# A nanobody against 7,8-dihydroneopterin aldolase

The target is 7,8-dihydroneopterin aldolase from Microbacteriaceae: MPSRPGPAAHPALPQPQLDVIHIHRLHVRGFHGVHDHERAEGQDFYIDADVWIDTRAAAASDDVADTLHYGHLMIALADIAGGEPVDLLETLAERLAAVTLAFAGPQAVRITVHKPQAPVNLDFEDVTVSILRFRPDDDGPVSTATGVGTPDQDARVGDPEAHGDDRNGEPT

The starting nanobody, numbered sequentially along its chain, is: EVQLVESGGGLVQAGGSLRLSCAASGSVSSLTVMGWYRQAPGKQRVVVASIFPSGITSYSNSVKGRFTISRDNAKNTVYLQMNSLKPEDTAVYYCWLLTQTGNFYWGQGTQVTVSS

Here is the predicted structure of the unmutated complex.
């Protein structure tokens, strides 16, 4: 049975047990970037998603309806990453986190966007941006008002720039 | 700007049904995720159901098989058909819209109360 990551991602205090679904290096051709050739020619992007969710109900029922359907998630991520271009990886990562947290079940997500072909005239292997976003539905003491990346409980006024308290991750 | 207007809440007996509607107006893209979340007294908000532009739907475990989300793209309206309602479904239900640019909008909420 998978165990929680150590104290890295979530508090170890008594709270609902959360497991992680990993999507590793989802490949998407996209046109993100500030330069004209990036917008015209595109490049390869890779997406990692680490999704914190309780998998116990699904394990007991053996029914995909009781968990996050990771194939559906991959389609949703690919649609964003292969869709309307943005200038910054940070912006793309926020949209990917928001769409992940739009599924029922996920409590938090870490999105990592890889741009190994970034147009930097230097030798390197990869450039990444990684963000962690939470929804505000933890049971226990909520110590991460900032854990509300997209969605904090007060982001009712608009885009995710509203902060807050998600507990950071949430819910906007 | 986007505005969301929910309707269809109310008081219903356990086992009954309600249909929530949420109309979006303003600068709305047809490629958005729409959905519902709810907040029961003293509890945190949770996503109840979502519908994606591709037609994919997602439901929380507590409502699966009882609730059905649908959307009418011509009217920019999302619906939540709630059947076999239980007292634990009592909550304020909020319609929400996630735009392709990552902006999140939601309405003022509509109360659903299920009496035992």
């Amino acid at each position: 049975m998978p165990s929680r990551p150590g104290p890295a991602a979530h508090p170890a205090l008594p709270q609902p047990q959360l497991d992680v679904i990993h999507i590793h290096r989802l490949h998407v051709r996209g046109f993100h970037g500030v330069h004209d050739h990036e917008r015209a020619e595109g490049q390869d992007f890779y997406i990692d998603a680490d999704v914190w969710i309780d998998t116990r109900a699904a394990a007991a029922s053996d029914d995909v309806a009781d968990t996050l359907h990771y194939g559906h998630l991959m389609i949703a991520l690919a649609d964003i990453a292969g869709g309307e271009p943005v200038d910054l990886l940070e912006t793309l990562a926020e949209r990917l986190a928001a769409v992940t947290l739009a599924f029922a079940g996920p409590q938090a997500v870490r999105i990592t966007v890889h741009k190994p072909q970034a147009p930097v005239n230097l030798d390197f292997e990869d450039v990444t941006v990684s963000i962690l976003r939470f929804r505000p539905d933890d049971d226990g003491p909520v110590s991460t008002a900032t854990g509300v990346g997209t969605p904090d409980q007060d982001a009712r006024v608009g885009d995710p720039e509203a902060h807050g308290d998600d507990r950071n991750g949430e819910p906007t | 700007e986007v505005q969301l207007v929910e309707s269809g809440g109310g008081l219903v007996q356990a086992g009954g049904s309600l249909r929530l509607s949420c109309a979006a107006s303003g600068s709305v893209s047809s490629l958005t995720v729409m959905g519902w979340y709810r907040q029961a007294p003293g509890k945190q908000r949770v996503v109840v159901a979502s519908i994606f532009p591709s037609g994919i739907t997602s439901y929380s475990n507590s409502v699966k098989g009882r609730f059905t989300i649908s959307r009418d793209n011509a009217k920019n309206t999302v619906y939540l058909q709630m059947n076999s309602l239980k007292p634990e479904d009592t909550a304020v239900y909020y319609c929400w819209l996630l735009t392709q640019t990552g902006n999140f909008y939601w309405g003022q909420g509509t109360q659903v109360t299920v009496s035992s």

All structures and binding effects described here come from computation, not from experiment.

## CDR2 and CDR3

The first candidate places p.Phe52Leu and p.Asn103Arg in the starting nanobody, and predicted binding shifts very unfavorably. In the starting design, Phe52 of CDR2 rests against target Ala76, Val99, Ala102 and Phe103, while Asn103 of CDR3 has no lasting contact. The mutant cannot be placed on the target with confidence. Leucine may cover this hydrophobic patch less well than a broad aromatic ring, though the new arginine could also be responsible. The starting design remains the current lead.

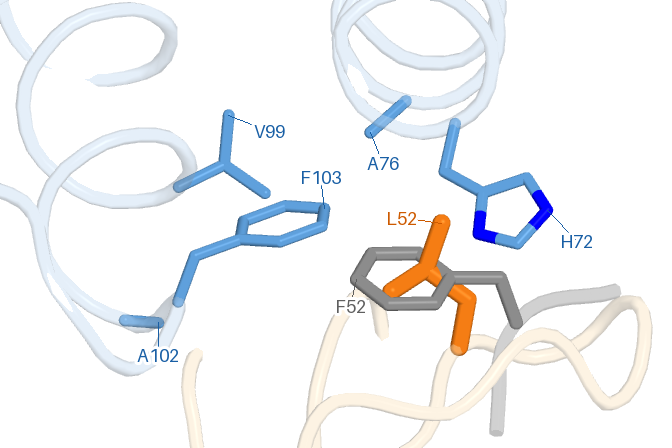
The p.Phe52Leu site beside target Ala76, Val99, Ala102 and Phe103, with the old side chain in gray, the new one in orange and target residues in blue. The close-ups each come from a single predicted structure, whose polar contacts are dashed; some don't hold up in repeat predictions, and the text doesn't count them.

With p.Pro53Ser and p.Leu98Tyr, predicted binding improves. In CDR3, Leu98 lies against target Ala98 and Val99. Tyrosine keeps both contacts and, in a shifted pose, also reaches target Arg95, whose long side chain offers a surface for an aromatic ring. Position 53 of CDR2 makes no consistent contact as either proline or serine. The tyrosine is the more visible explanation, but removing a proline may also relax the loop. Both mutations pass into the current lead.

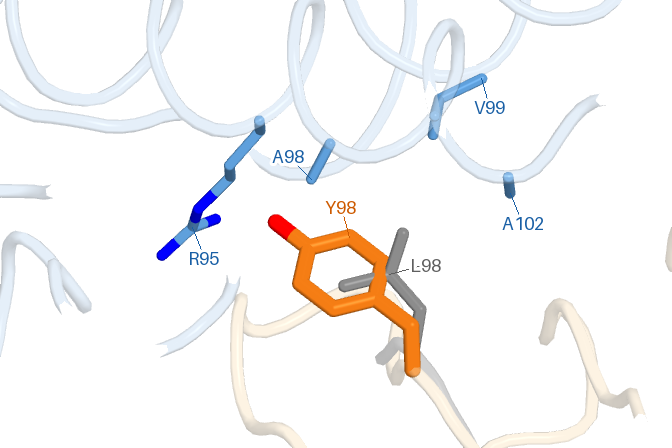
The p.Leu98Tyr mutation with target Arg95, Ala98, Val99 and Ala102.

A candidate carrying p.Tyr59Val, p.Tyr98Gly and p.Thr101Leu is predicted to be strongly affinity-reducing. Glycine has no side chain, and the contacts of binder position 98 with target Arg95, Ala98 and Val99 disappear. Binder Leu101 keeps the threonine's backbone hydrogen bond to Arg95 and adds contact with target Glu84, while binder position 59 only grazes target Ala104 before and after. Framework Lys64 also loses its hydrogen bond to the backbone of target Ala65. Stripping away the tyrosine is the likeliest cost, and the current lead stays.

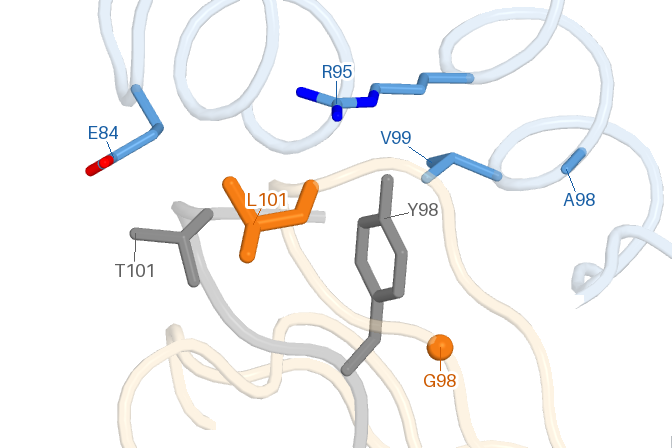
The p.Thr101Leu and p.Tyr98Gly mutations with target Glu84, Arg95, Ala98 and Val99.

## CDR1

Introducing p.Ser30Asn and p.Thr32Asp into the current lead shifts predicted binding unfavorably. Neither CDR1 position holds a steady contact with the target before or after. The pose moves, but the contacts do not explain the loss, and the pair is set aside.

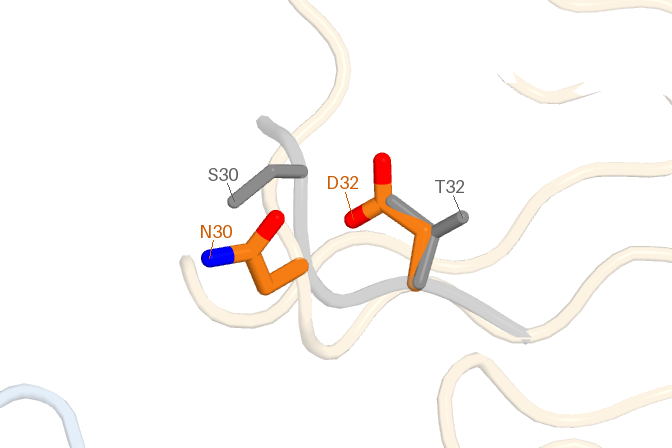
The p.Thr32Asp and p.Ser30Asn mutations, with the old binder overlaid on the new pose and no target residue near enough to draw.

## Around target Phe103 and Arg95

With p.Ser58Asp and p.Gln100Ser, predicted binding holds roughly steady. Like the serine it replaces, Asp58 of CDR2 sits against target Phe103 and hydrogen-bonds to the backbone of target Ala104. At this stage, position 100 of CDR3 bonds to target Arg95 through its own backbone, which serine can do as well as glutamine. Contact with target Val99 passes from binder Tyr98 to binder Phe52. These near-equal exchanges fit the neutral result, and the current lead is unchanged.

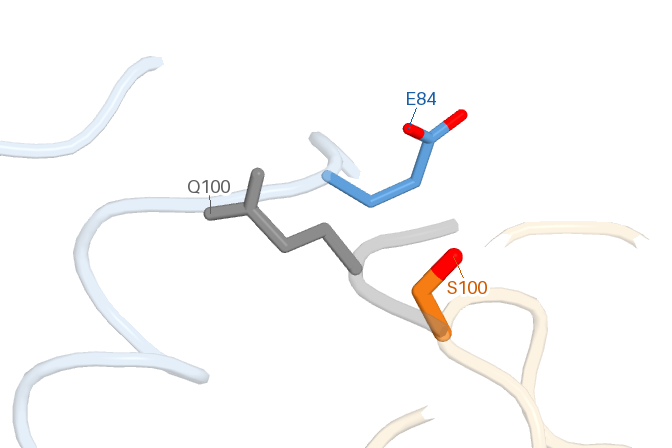
The p.Gln100Ser mutation near target Glu84.

The combination of p.Phe52Pro and p.Phe104Leu is classed as sharply affinity-reducing in the prediction. In the current lead, binder Phe52 covers target Ala76, Ala102 and Phe103, and Phe104 of CDR3 touches target Ala98. With both rings gone, no reliable pose emerges. Proline offers less surface and constrains the backbone, so position 52 is again a suspect, although it is not changed alone. Neither mutation is kept.

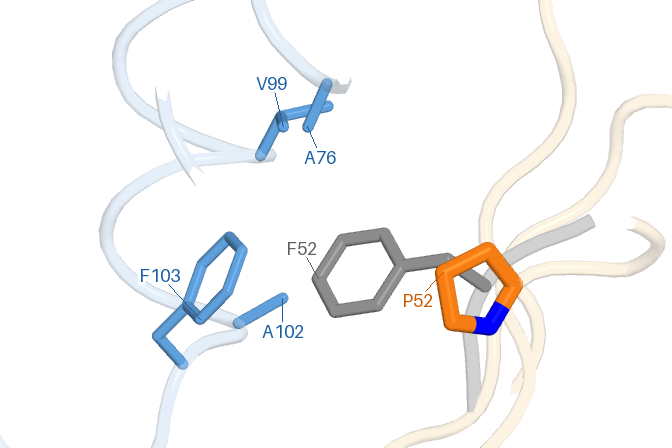
The p.Phe52Pro mutation overlaid on the earlier design's pose, with target Ala76, Val99, Ala102 and Phe103.

Placing p.Ser54Thr, p.Tyr59His and p.Gly102Ile in the current lead moves predicted binding far in the unfavorable direction. Binder Thr54 turns a glancing contact with target Asp79 into a fuller one, binder Ile102 reaches target Glu94 and Arg95 where glycine only brushed Arg95, and binder position 59 stays marginal.

The pose shifts, however. Binder Phe52 trades target Ala76 for Val99, binder Tyr98 leaves Arg95, and framework Gln44 leaves target Asp137, while framework Asn61 engages target Asp66. New local contacts may come at the price of the fit elsewhere. The candidate is dropped.

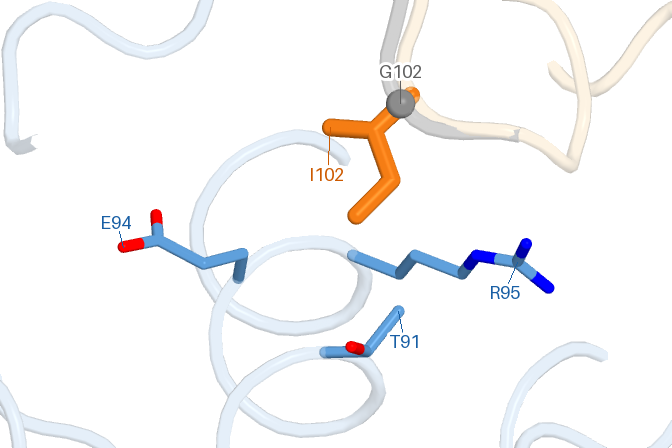
The p.Gly102Ile mutation with target Thr91, Glu94 and Arg95, the old binder overlaid on the new pose.

With p.Phe52Val, p.Ser58Lys and p.Asn103Tyr, predicted binding weakens greatly. No trustworthy pose is found, so the new contacts cannot be read. Valine is much smaller than the binder's Phe52, and lysine is much longer than its Ser58, which fits against target Phe103 and the Ala104 backbone. Binder Asn103 has no stable contact to lose. Either CDR2 change could plausibly upset the interface, and the current lead stands.

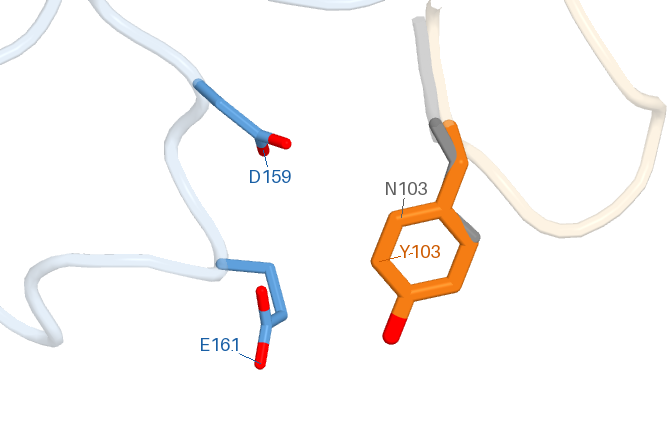
The p.Asn103Tyr mutation overlaid on the earlier design's pose, near target Asp159 and Glu161.

## Around target Asp79, Ile80 and Glu84

The mutant with p.Ser30Asn, p.Ser58Asp and p.Phe104Glu is predicted to be affinity-enhancing. Binder Asn30 now hydrogen-bonds to target Glu84, which the serine did not engage; an amide is a good donor for a carboxylate. In the adjusted pose, binder Gln100 also bonds to the Glu84 backbone. Binder Asp58 preserves the serine's contacts, and binder Glu104 gives up target Ala98 and only skims target Val157.

The bonds around Glu84 may account for the gain. Asn30 made no such bond when paired with Asp32 earlier, so its role appears to depend on context. All three mutations enter the current lead.

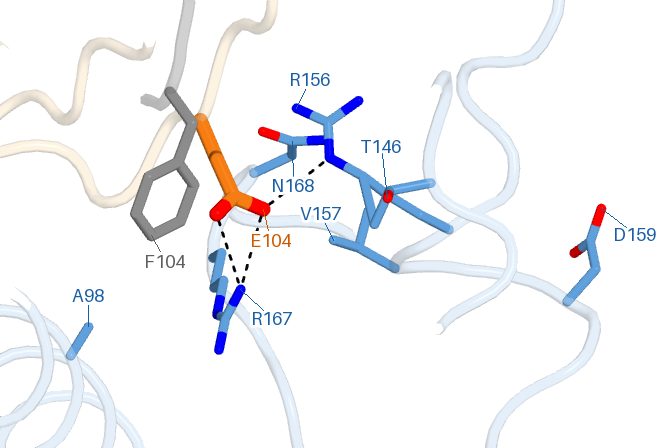
The p.Phe104Glu mutation with target residues including Ala98, Arg156, Val157 and Arg167.

When p.Thr32Ile, p.Asp58Leu and p.Glu104Ala go into the current lead, predicted binding shifts very unfavorably. In that lead, binder Thr32 touches target Ile80, Asp58 bonds to the backbone of target Ala104, and binder Glu104 contributes little contact. The candidate has no dependable pose. Leucine cannot form a side-chain hydrogen bond, which makes position 58 a reasonable but unproven cause. None of the three is retained.

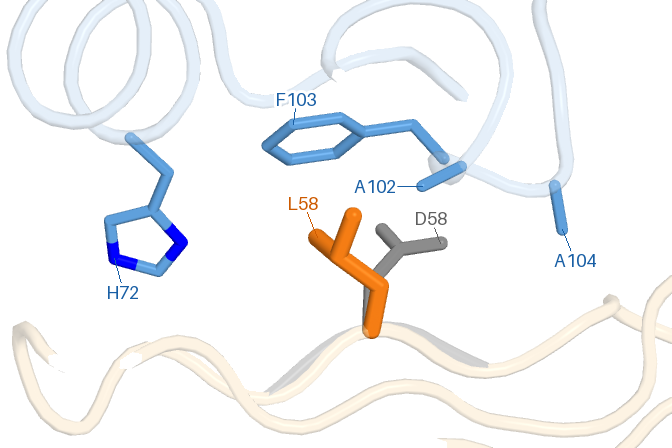
The p.Asp58Leu mutation overlaid on the earlier design's pose, with target His72, Ala102, Phe103 and Ala104.

With p.Thr32Asp, p.Gln100Ser and p.Gly102Leu, binding is predicted to improve. Binder Asp32 keeps the contact with target Ile80 and adds a salt bridge to target Arg95. Binder Leu102 spreads across target Thr91, Glu94 and Arg95, where it can lie against the nonpolar parts of these polar side chains. Binder Ser100 touches Arg95 but gives up the glutamine's hydrogen bonds to Glu84 and Arg95.

As the pose shifts, Ser53 and the Ser54 backbone in CDR2 both bond to target Asp79, while binder Tyr98 and Thr101 let go of Arg95. Asp32 found no partner in its earlier setting, so these mutations may work together. This candidate becomes the current lead.

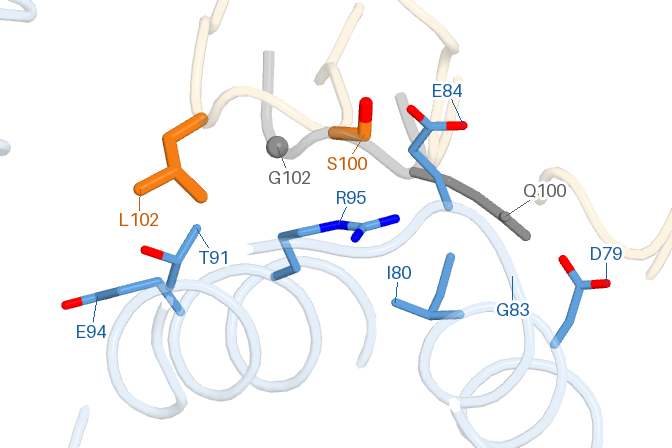
The p.Gln100Ser and p.Gly102Leu mutations with target residues including Glu84, Thr91, Glu94 and Arg95.

## Across the helical face and its neighboring loops

The pair p.Asp58Ser and p.Leu102Val is predicted to be strongly affinity-reducing. Binder Ser58 makes the same contacts as aspartate, but the shorter binder Val102 no longer holds target Thr91, Glu94 or Arg95. The salt bridge from binder Asp32 and both CDR2 hydrogen bonds to target Asp79 also vanish. Binder Tyr98 and Ser100 gain contacts with Arg95, and framework Val46 with target Asp138, apparently without compensating. The loss seems to involve the whole pose and cannot be assigned to either mutation. The current lead stays.

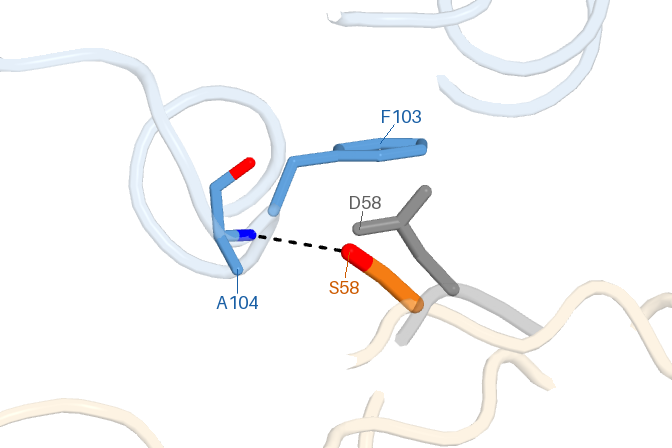
The p.Asp58Ser mutation with target Phe103 and Ala104.

Adding p.Ile56Val and p.Ser100Thr leaves predicted binding about where it was. In CDR2, valine still meets target His72 and Ile75, so this patch seems to accept a slightly smaller aliphatic group. Binder Thr100 keeps target Arg95 and adds target Glu84, while framework Lys64 loses its packing against target Ala65. These conservative changes are not carried forward.

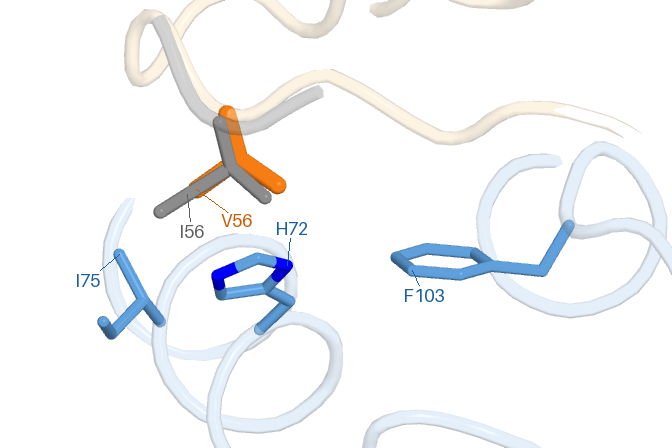
The p.Ile56Val mutation with target His72, Ile75 and Phe103.

With p.Asp32Glu, p.Ser54Tyr and p.Trp96Phe, predicted binding weakens markedly. Binder Glu32 still touches target Ile80, but it loses the salt bridge to target Arg95 and brings its negative charge close to target Asp79. One extra methylene seems to swap attraction for repulsion. Binder Tyr54 bonds to Asp79 through its side chain instead of its backbone, and Phe96 in CDR3 loses the tryptophan's contact with target Ala102.

Binder Ser100 gains hydrogen bonds, but binder Phe52, Asn61 and Leu102 each lose an interaction. With several plausible causes, no single mutation takes the blame, and the current lead is kept.

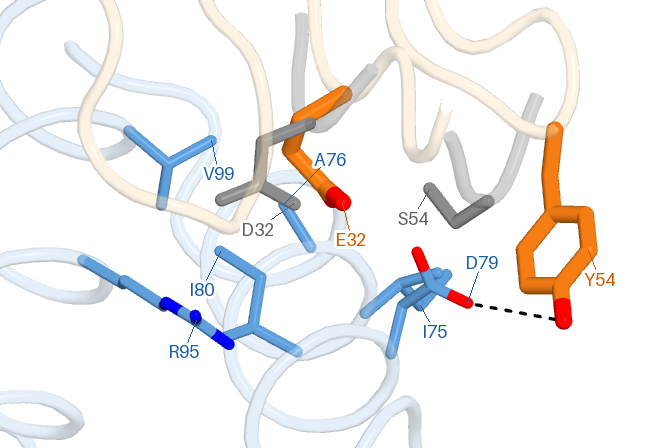
The p.Ser54Tyr and p.Asp32Glu mutations with target residues including Asp79, Ile80 and Arg95.

A candidate with p.Ile56Val, p.Leu102Val and p.Asn103Ser is predicted to be roughly affinity-neutral. Binder Val56 again keeps target His72 and Ile75, and binder position 103 stays out of steady contact. Binder Val102 retains only target Glu94, while binder Tyr98 regains Arg95 and Ser100 moves from Arg95 to Glu84.

Here the salt bridge and the Asp79 hydrogen bonds survive, so valine at 102 does not necessarily disrupt them. Asp58 may therefore matter more than its contacts suggest, although the two Val102 candidates also differ at other positions. The current lead is not replaced.

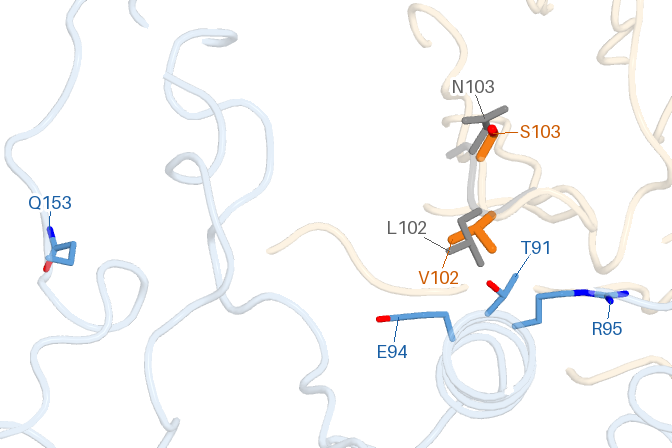
The p.Leu102Val and p.Asn103Ser mutations with target Thr91, Glu94, Arg95 and Gln153.

## The complete interface

The best design carries p.Ser30Asn, p.Thr32Asp, p.Pro53Ser, p.Ser58Asp, p.Leu98Tyr, p.Gln100Ser, p.Gly102Leu and p.Phe104Glu. It is predicted to bind far better than the starting nanobody, with a confidently modelled interface.

Its sequence is: EVQLVESGGGLVQAGGSLRLSCAASGSVSNLDVMGWYRQAPGKQRVVVASIFSSGITDYSNSVKGRFTISRDNAKNTVYLQMNSLKPEDTAVYYCWLYTSTLNEYWGQGTQVTVSS

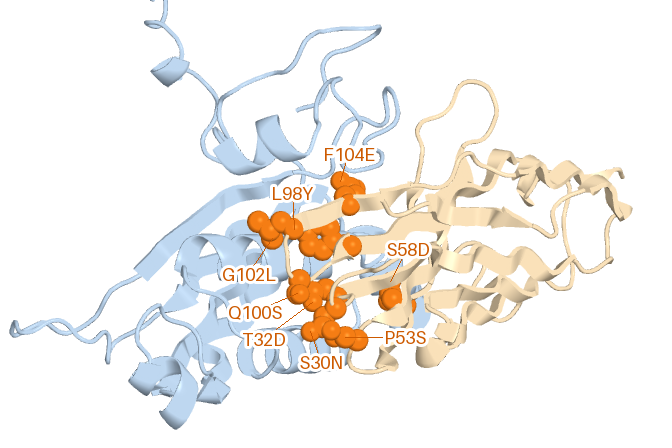
The final complex, with the target in pale blue, the binder in pale orange and side chains that differ from the start as orange spheres.

The predictions favor a hydrophobic center, with binder Phe52 over target Ala76, Val99, Ala102 and Phe103, flanked by binder Trp96 on Ala102 and Tyr98 on target Ala98. Isoleucine or valine at binder position 56 suits target His72 and Ile75. At binder position 102, leucine gives broad coverage of target Thr91, Glu94 and Arg95, though valine can be tolerated.

Around this center, the predictions favor short polar side chains: binder Asp32 for target Arg95, Asn30 for target Glu84, Ser53 and Ser54 for target Asp79, and Asp58 for the backbone of target Ala104. Framework Asn61 and Lys64 add hydrogen bonds to target Asp66 and Ala65.

They disfavor designs that remove the ring at binder position 52, put glycine at 98, place leucine or lysine at 58, or extend the acid at 32 toward target Asp79. Because every candidate combines mutations, these preferences are inferences, and each is best rechecked against the whole pose when its neighbors change.